A surface that mixes exposed backbone, nonpolar side chains and polar amides asks a binder to cover hydrophobic area while replacing the hydrogen bonds that water would supply. PRTRC system protein C from Comamonadaceae presents such a site, spread over strand, loop and helix. The binder is a 124-residue nanobody.

Target sequence: MALIAKTISRTFKFNGMTLADPSPEMDMETVKRFYANQYPELLNSVVEGPVTKGTVSTYTFIRAVGAKG

Starting nanobody: QVQLQQSGGGLVQAGGSLRLSCAASGRTSSVNSVGWFRQAPGKEREFVGGINLRTGSTTYADSVRGRFTISRDDAKATVYLQMNSLKPEDTAVYYCATPPQRIEGGEYVIDIIWGQGTQVTVSS

This is the structural model for those sequences.
């Protein structure tokens, strides 16, 4: 039986990678900026989601690759 | 294959200062950023601040801005957290962390590498 106060964990997807949650209290912009120091393309992304299954919420960073070419 | 070894910390009175160290070993070329986090008893781990090691740019949580400073010594592969004007609410275990560089050809899950944690206790 699921509890109302059940802990929901988060995970993040970007460009085929699954990225761990640095801290559950970080908002999406802070998570993005934390990872952007390693993966600069994240700065041009938007966040979609979450999609929640069971106790895991998945957020997806989508590259804003507009009308190039 | 990257390890983060923390040092520093301890007991200090309110208003005091401490400097924490986070030394990287192993594949240090894969360390391009370091974040500092803290976790007080009964609370979730929270972000304190971070540094981009390529540019030197730093960011800080509002709760520590103006009091904490992140710096580095590239020759020692070490990042520091200088904590000034400490308050009892800064009491926590402090962690440094880095998301390593993705290795081409197979890695789909990027785990964060965490230091072992350093206790900071600020007495009133």
């Amino acid at each position: 039986m699921a509890l109302i106060a059940k802990t929901i964990s988060r995970t993040f997807k970007f460009n085929g990678m699954t990225l761990a949650d640095p801290s559950p209290e970080m908002d999406m912009e802070t998570v993005k900026r934390f990872y952007a120091n390693q993966y600069p393309e994240l700065l041009n992304s938007v966040v979609e989601g979450p999609v929640t299954k069971g106790t895991v919420s998945t957020y997806t960073f989508i590259r804003a690759v507009g009308a190039k070419g | 294959q990257v390890q983060l070894q923390q040092s520093g910390g301890g007991l200090v009175q309110a208003g005091g200062s401490l400097r924490l160290s986070c030394a990287a070993s192993g594949r240090t070329s894969s360390v391009n950023s370091v974040g500092w986090f803290r976790q007080a008893p009964g609370k979730e781990r929270e972000f304190v601040g971070g540094i981009n090691l390529r540019t030197g740019s730093t960011t800080y949580a509002d709760s520590v801005r103006g009091r904490f400073t992140i710096s580095r010594d590239d020759a020692k592969a070490t990042v520091y957290l200088q904590m000034n004007s400490l308050k009892p609410e800064d009491t926590a275990v402090y962690y440094c962390a880095t998301p390593p560089q993705r290795i081409e050809g197979g890695e789909y899950v990027i785990d964060i590498i965490w230091g072992q944690g350093t206790q900071v206790t600020v007495s009133s």

All structures and binding outcomes here are predictions from modelled interfaces, not measurements. Numbering is sequential along each chain, with no antibody scheme, and residues belong to the nanobody unless marked as the target's. Each mutant is built on and compared with the current lead, initially the starting design, and is carried forward only where stated.

## Mutant 1

G35S/N52Y enlarges two residues: G35 in CDR1, which grazes target F34, and N52 in CDR2, which rests against target N37. From what the model says, the pair likely diminishes binding greatly. No reliable pose emerges. Crowding against the target helix is plausible, but neither substitution is isolated.

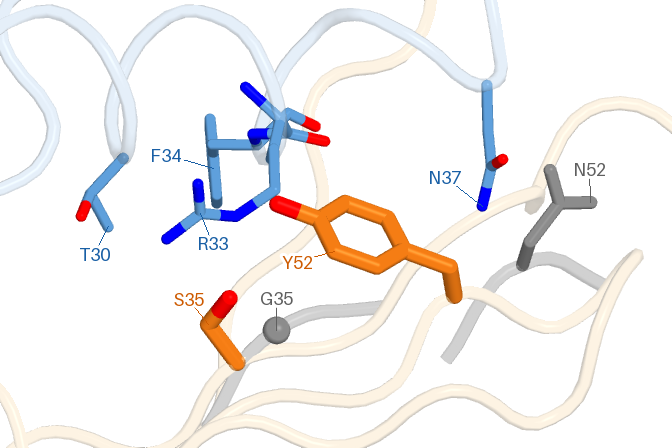
G35S/N52Y near target T30, R33, F34 and N37, with old side chains gray, new ones orange and target residues blue. Dashes in these pictures mark polar contacts in a single prediction; the text goes by what most predictions agree on, which may be fewer bonds.

## Mutant 2

N52P/I110Y alters the contact with target N37 and replaces CDR3 I110, which lies against target M17 and L19 and forms backbone hydrogen bonds with target T18 and A20. The mutant shows a predicted affinity loss. Its placement is uncertain; proline may distort CDR2, or tyrosine may fit poorly along the strand.

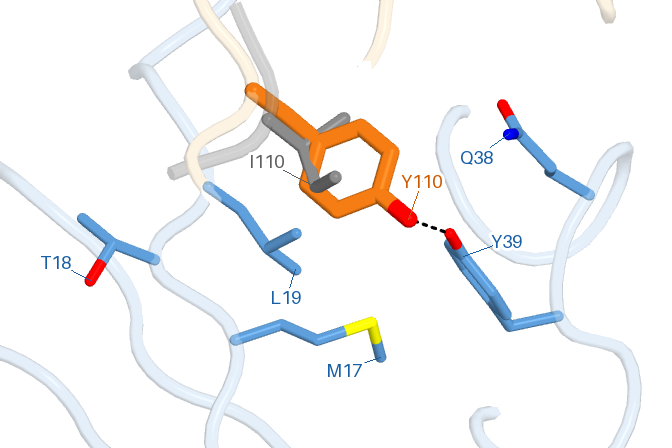
I110Y beside target M17, T18, L19 and Y39.

## Mutant 3

Q101L/I112F changes two CDR3 residues. Q101 hydrogen-bonds to target Q38, and I112 sits in a hydrophobic patch formed by target A20, P22, F34 and Y35. The predicted binding verdict is unfavorable. Without a dependable pose, a lost hydrogen bond and an oversized ring both remain possible causes.

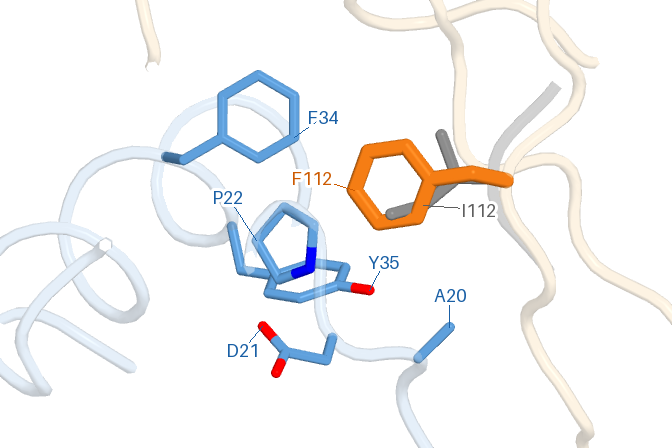
I112F among target A20, P22, F34 and Y35.

## Mutant 4

V109I/I110V/I112L exchanges aliphatic residues in CDR3. V109 grazes target T18, I110 contacts target M17 and L19, and I112 occupies the hydrophobic patch. According to the model, the combination likely enhances binding, and it becomes the current lead.

V110 keeps both backbone partners and contacts target L19 and Y39, while L112 covers target A20, P22 and F34. Elsewhere, T59 gains a hydrogen bond to target N37 and Q101 gains one to target Y39, though F47 leaves target M26. Modest reshaping may seat the loop better, but no single substitution can take the credit.

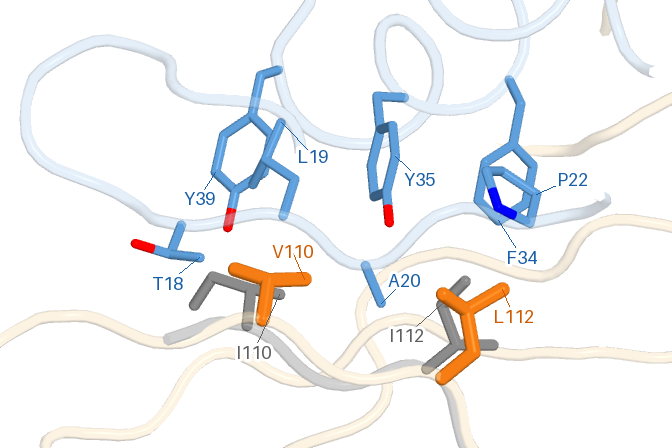
I110V/I112L against target L19, A20, P22, F34 and Y39.

## Mutant 5

N52L/I109D replaces N52, which touches target N37 and hydrogen-bonds to its backbone, and I109, which skims target T18. Predicted affinity falls. L52 still touches target N37 but cannot make that bond. The pose shifts, with S30 and N32 replacing S33 as hydrogen-bond partners of target Q38. Losing the asparagine anchor may be responsible, although D109, still peripheral, could contribute.

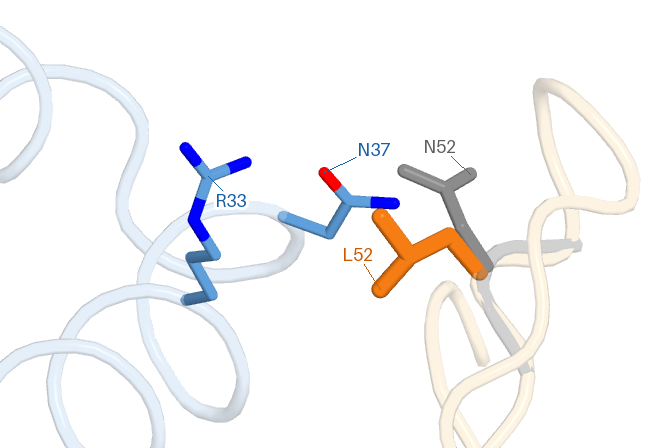
N52L near target R33 and N37, with the earlier binder superimposed on the new pose.

## Mutant 6

G35E introduces an acidic side chain where glycine just reaches target F34. The computed verdict on binding is strongly unfavorable. The model finds no convincing complex. This lone substitution suggests that the space beside the target's aromatic ring cannot accept glutamate's bulk or charge.

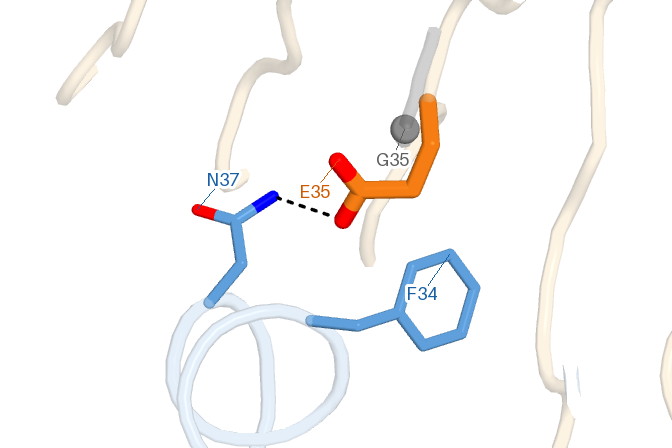
G35E beside target F34 and N37.

## Mutant 7

L112R replaces the leucine that covers target A20, P22 and F34. The model indicates that it likely diminishes binding sharply. No trustworthy pose results, probably because a long, charged side chain is costly to bury in this nonpolar patch.

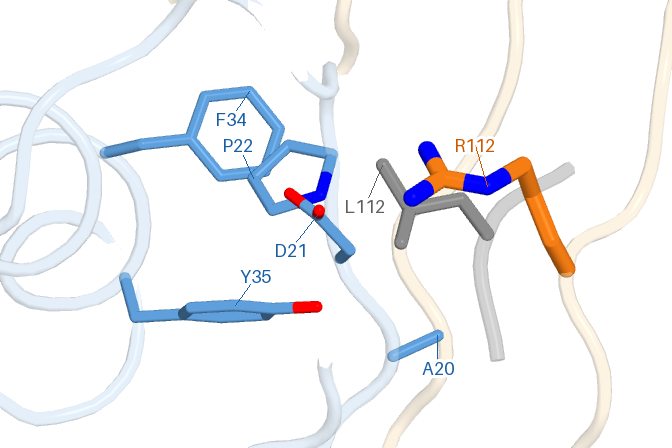
L112R among target A20, D21, P22, F34 and Y35.

## Mutant 8

L112G removes the same side chain from target A20, P22 and F34. The result is a large predicted affinity loss, with no settled pose. Since glycine adds no charge, the position appears to need hydrophobic filling, though added loop flexibility may also matter.

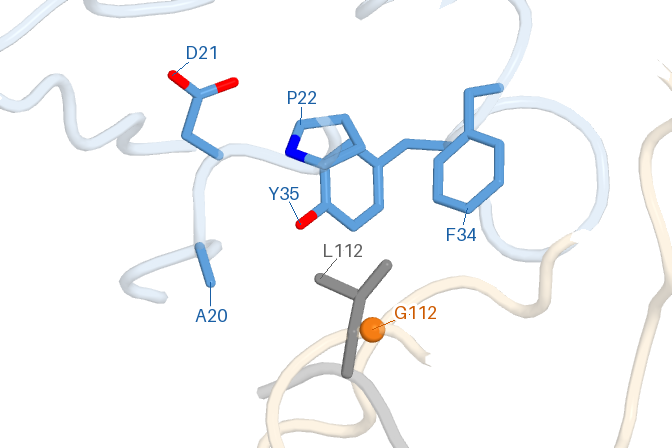
L112G among target A20, P22, F34 and Y35.

## Mutant 9

I51R/I109L/L112R changes the patch leucine along with I51 and I109, which lightly touch target N37 and T18, respectively. The modelled binding verdict is strongly unfavorable. The pose is unresolved, and because L112R alone has a similar effect, little can be learned about its companions.

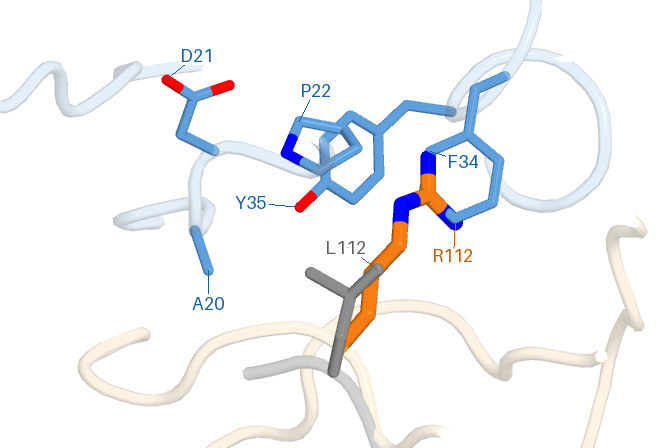
L112R near target A20, P22 and F34, with the mutant superimposed on the earlier pose.

## Mutant 10

P99E/Y108L/I109V alters CDR3. P99 lies against target F34, Y35 and Q38; Y108 contacts target M17 and pairs with the backbone of target T18, which I109 grazes. Judging by the model, binding likely weakens greatly. No reliable geometry is available, but a carboxylate against the target's aromatic rings is a plausible cause.

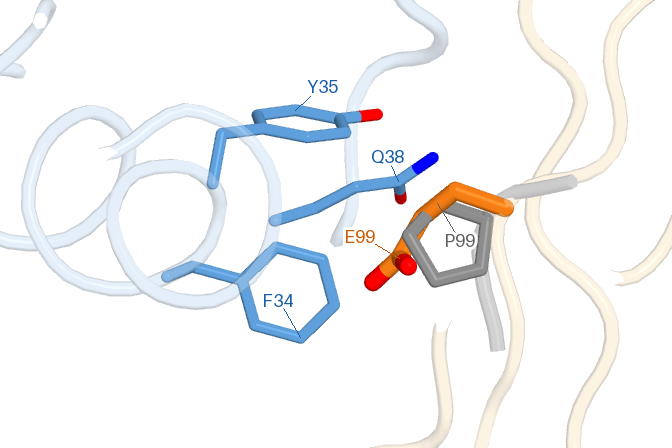
P99E facing target F34, Y35 and Q38.

## Mutant 11

S33N/P99S/V110Y replaces CDR1 S33, which contacts target N37 and hydrogen-bonds to target Q38, together with P99 on target F34 and Y35, and V110 on target L19 and Y39. Predicted affinity drops steeply. The nanobody cannot be placed with confidence, and disruption at the helix cannot be separated from disruption at the strand.

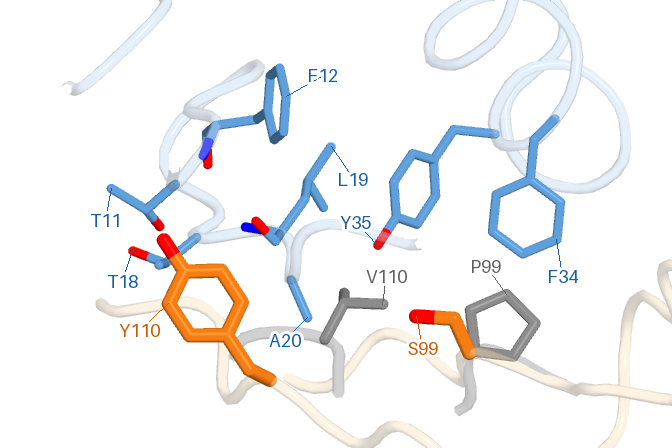
P99S/V110Y near target T18, L19, F34 and Y35, with the mutant superimposed on the earlier pose.

## Mutant 12

S33N/P99Q changes two residues that both touch and hydrogen-bond to target Q38. The predicted verdict is strongly against binding. The pose is uncertain even with V110 intact, suggesting that at least one of these helix-facing positions tolerates a larger amide poorly.

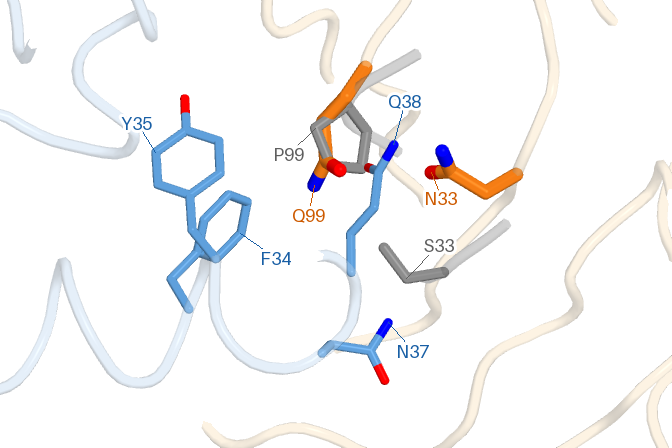
S33N/P99Q beside target F34, Y35, N37 and Q38.

## Mutant 13

S33R/G50P replaces the serine on target N37 and Q38 and a CDR2 glycine that skims target N37. From what the model says, the pair likely diminishes binding severely. No credible pose remains. Arginine may crowd the helix, or proline may strain the nanobody backbone.

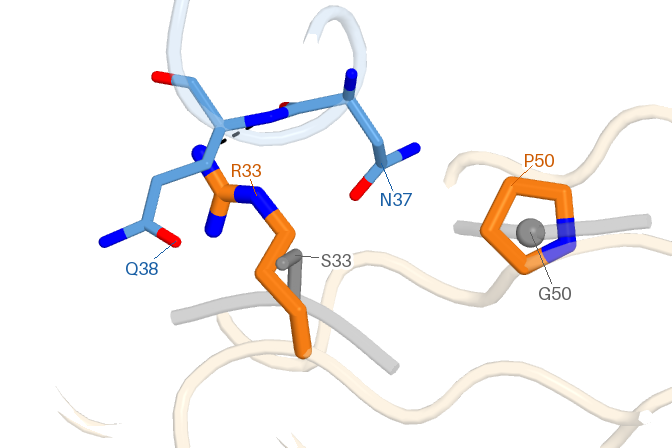
S33R/G50P near target N37 and Q38.

## Mutant 14

Q101E turns an amide that hydrogen-bonds to target Y39 into a carboxylate of similar size. The mutant shows a predicted affinity gain and becomes the current lead.

E101 only grazes target Q38 in this model. The backbones of S30 and N32 gain hydrogen bonds to target Q38, while N32 and S33 lose packing against it, and F37 trades target M26 for target S23. The benefit may be indirect, since the contacts of E101 do not explain it.

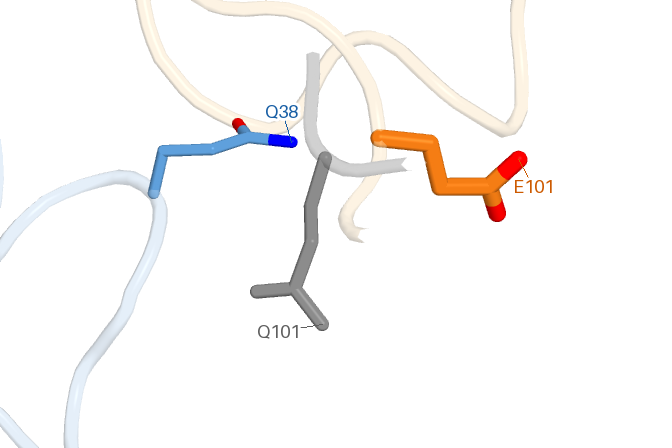
Q101E near target Q38, with the earlier binder superimposed on the new pose.

## Mutant 15

P100L/Y108T replaces P100, whose backbone hydrogen-bonds to target Y39, and Y108, which contacts target M17 and pairs with the backbone of target G16 and T18. The computed binding verdict is favorable, and both substitutions join the current lead.

L100 makes no persistent target contact. T108 retains target M17 and T18 but not target G16, suggesting that the ring is dispensable. S33 regains packing on target Q38 and F37 on target M26, while the S30 and N32 bonds disappear and E44 approaches the like-charged target E25. These mixed changes offer no clear explanation.

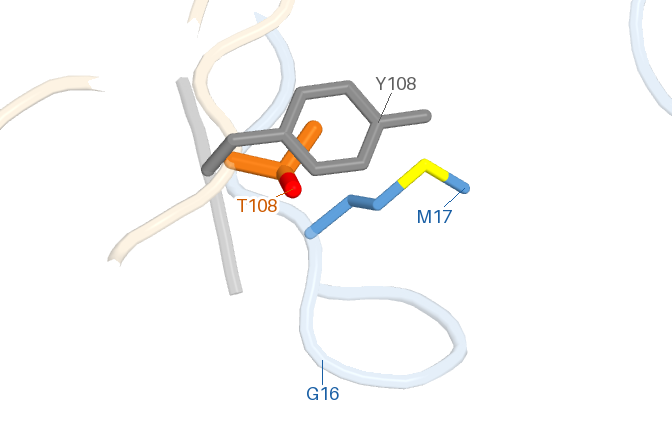
Y108T beside target G16 and M17.

## Mutant 16

S33Y/V110I enlarges S33, which hydrogen-bonds to target Q38 through both backbone and side chain, and V110, which contacts target M17 and L19. The model suggests that binding likely weakens greatly.

Y33 lies against target F34 and N37 without bonding to target Q38. I110 adds contacts with target Y35 and Y39, but framework F37 and F47 lose target M26 and T30, respectively. The extra packing apparently fails to offset the lost interactions.

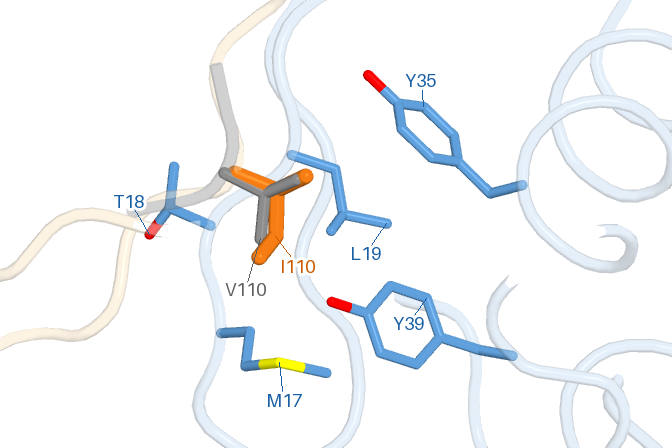
V110I among target M17, L19, Y35 and Y39.

## Mutant 17

I51Q/P99L changes I51, at the fringe of target N37, and P99, on target F34, Y35 and Q38. Predicted affinity declines. Both new residues keep those partners, and I109 and V110 gain contacts, but S33 loses its backbone bond to target Q38 and L112 loses target Y35. Leucine may fit locally while displacing its neighbors, although a contribution from Q51 is not excluded.

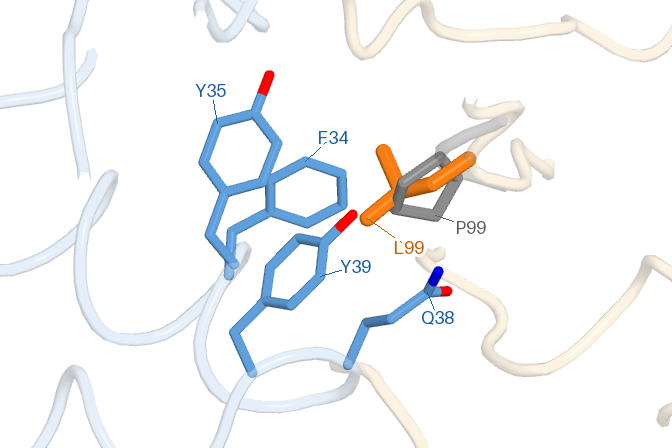
P99L facing target F34, Y35, Q38 and Y39.

## Mutant 18

T108Y/D111W places aromatic residues at T108, which contacts target M17 and T18, and D111, which just reaches target A20. The modelled binding verdict is unfavorable. Y108 and W111 make the same contacts as their predecessors, so the contacts leave this result unexplained.

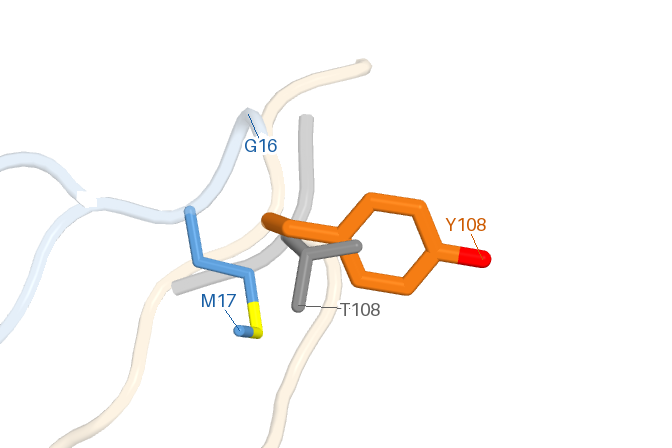
T108Y beside target G16 and M17.

## Mutant 19

S33G/P99L removes the hydroxyl that bonds to target Q38 and replaces the proline on target F34, Y35 and Q38. According to the model, the pair likely diminishes binding sharply. L99 keeps its partners, but G33 scarcely reaches target Q38, T59 loses its bond to target N37, and L112 loses target Y35. The larger loss than with I51Q/P99L points to a role for serine, without isolating it.

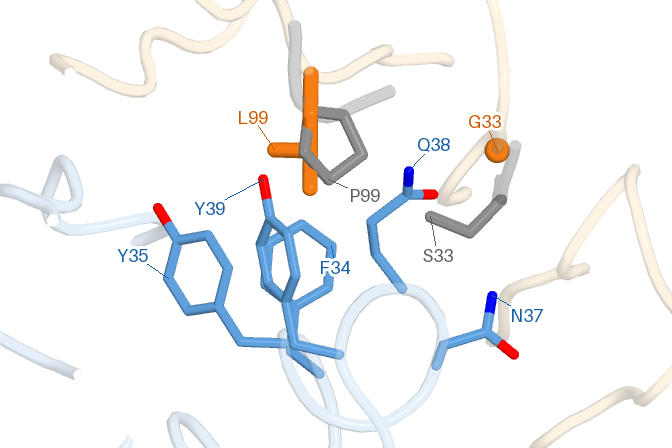
S33G/P99L near target F34, Y35, N37 and Q38.

## What the predictions favor

The best design is mutant 15, which carries Q101E, P100L/Y108T and V109I/I110V/I112L. It has a confidently modelled interface and is predicted to bind far better than the starting nanobody.

Final sequence: QVQLQQSGGGLVQAGGSLRLSCAASGRTSSVNSVGWFRQAPGKEREFVGGINLRTGSTTYADSVRGRFTISRDDAKATVYLQMNSLKPEDTAVYYCATPLERIEGGETIVDLIWGQGTQVTVSS

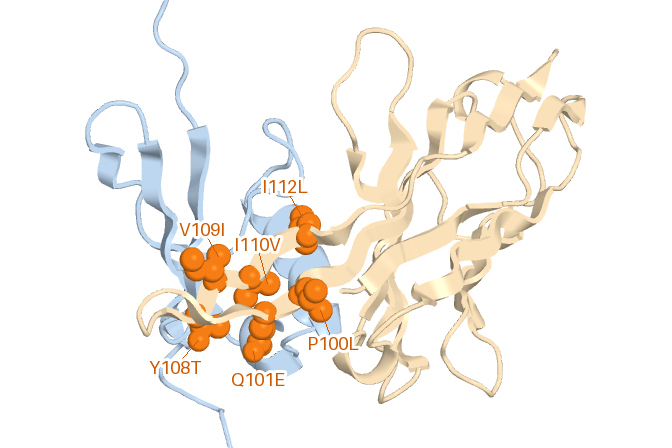
The final complex, with the target pale blue, the nanobody pale orange and side chains that differ from the start as orange spheres.

The predictions favor a CDR3 that pairs with the target backbone at T18 and A20 through positions 108 and 110. Compact threonine and valine serve there, together covering target M17 and L19, while E107 forms a salt bridge with target K13. Position 112 favors a medium aliphatic side chain such as leucine against target A20, P22, F34 and Y35. Framework F37 and F47 extend this nonpolar contact over target M26 and F34.

Along the helix, the preferred residues are proline at 99, glycine at 35 and small polar partners for the target's amides: S33 for target Q38, and N52 and T59 for target N37. Glutamate is favored over glutamine at 101 and hydrogen-bonds to target Y39 in the final model.

The clearest things to avoid are glutamate at 35 and arginine or glycine at 112. Combined substitutions also argue, less directly, against aromatic residues at 110 or 112 and against replacing S33, N52 or P99.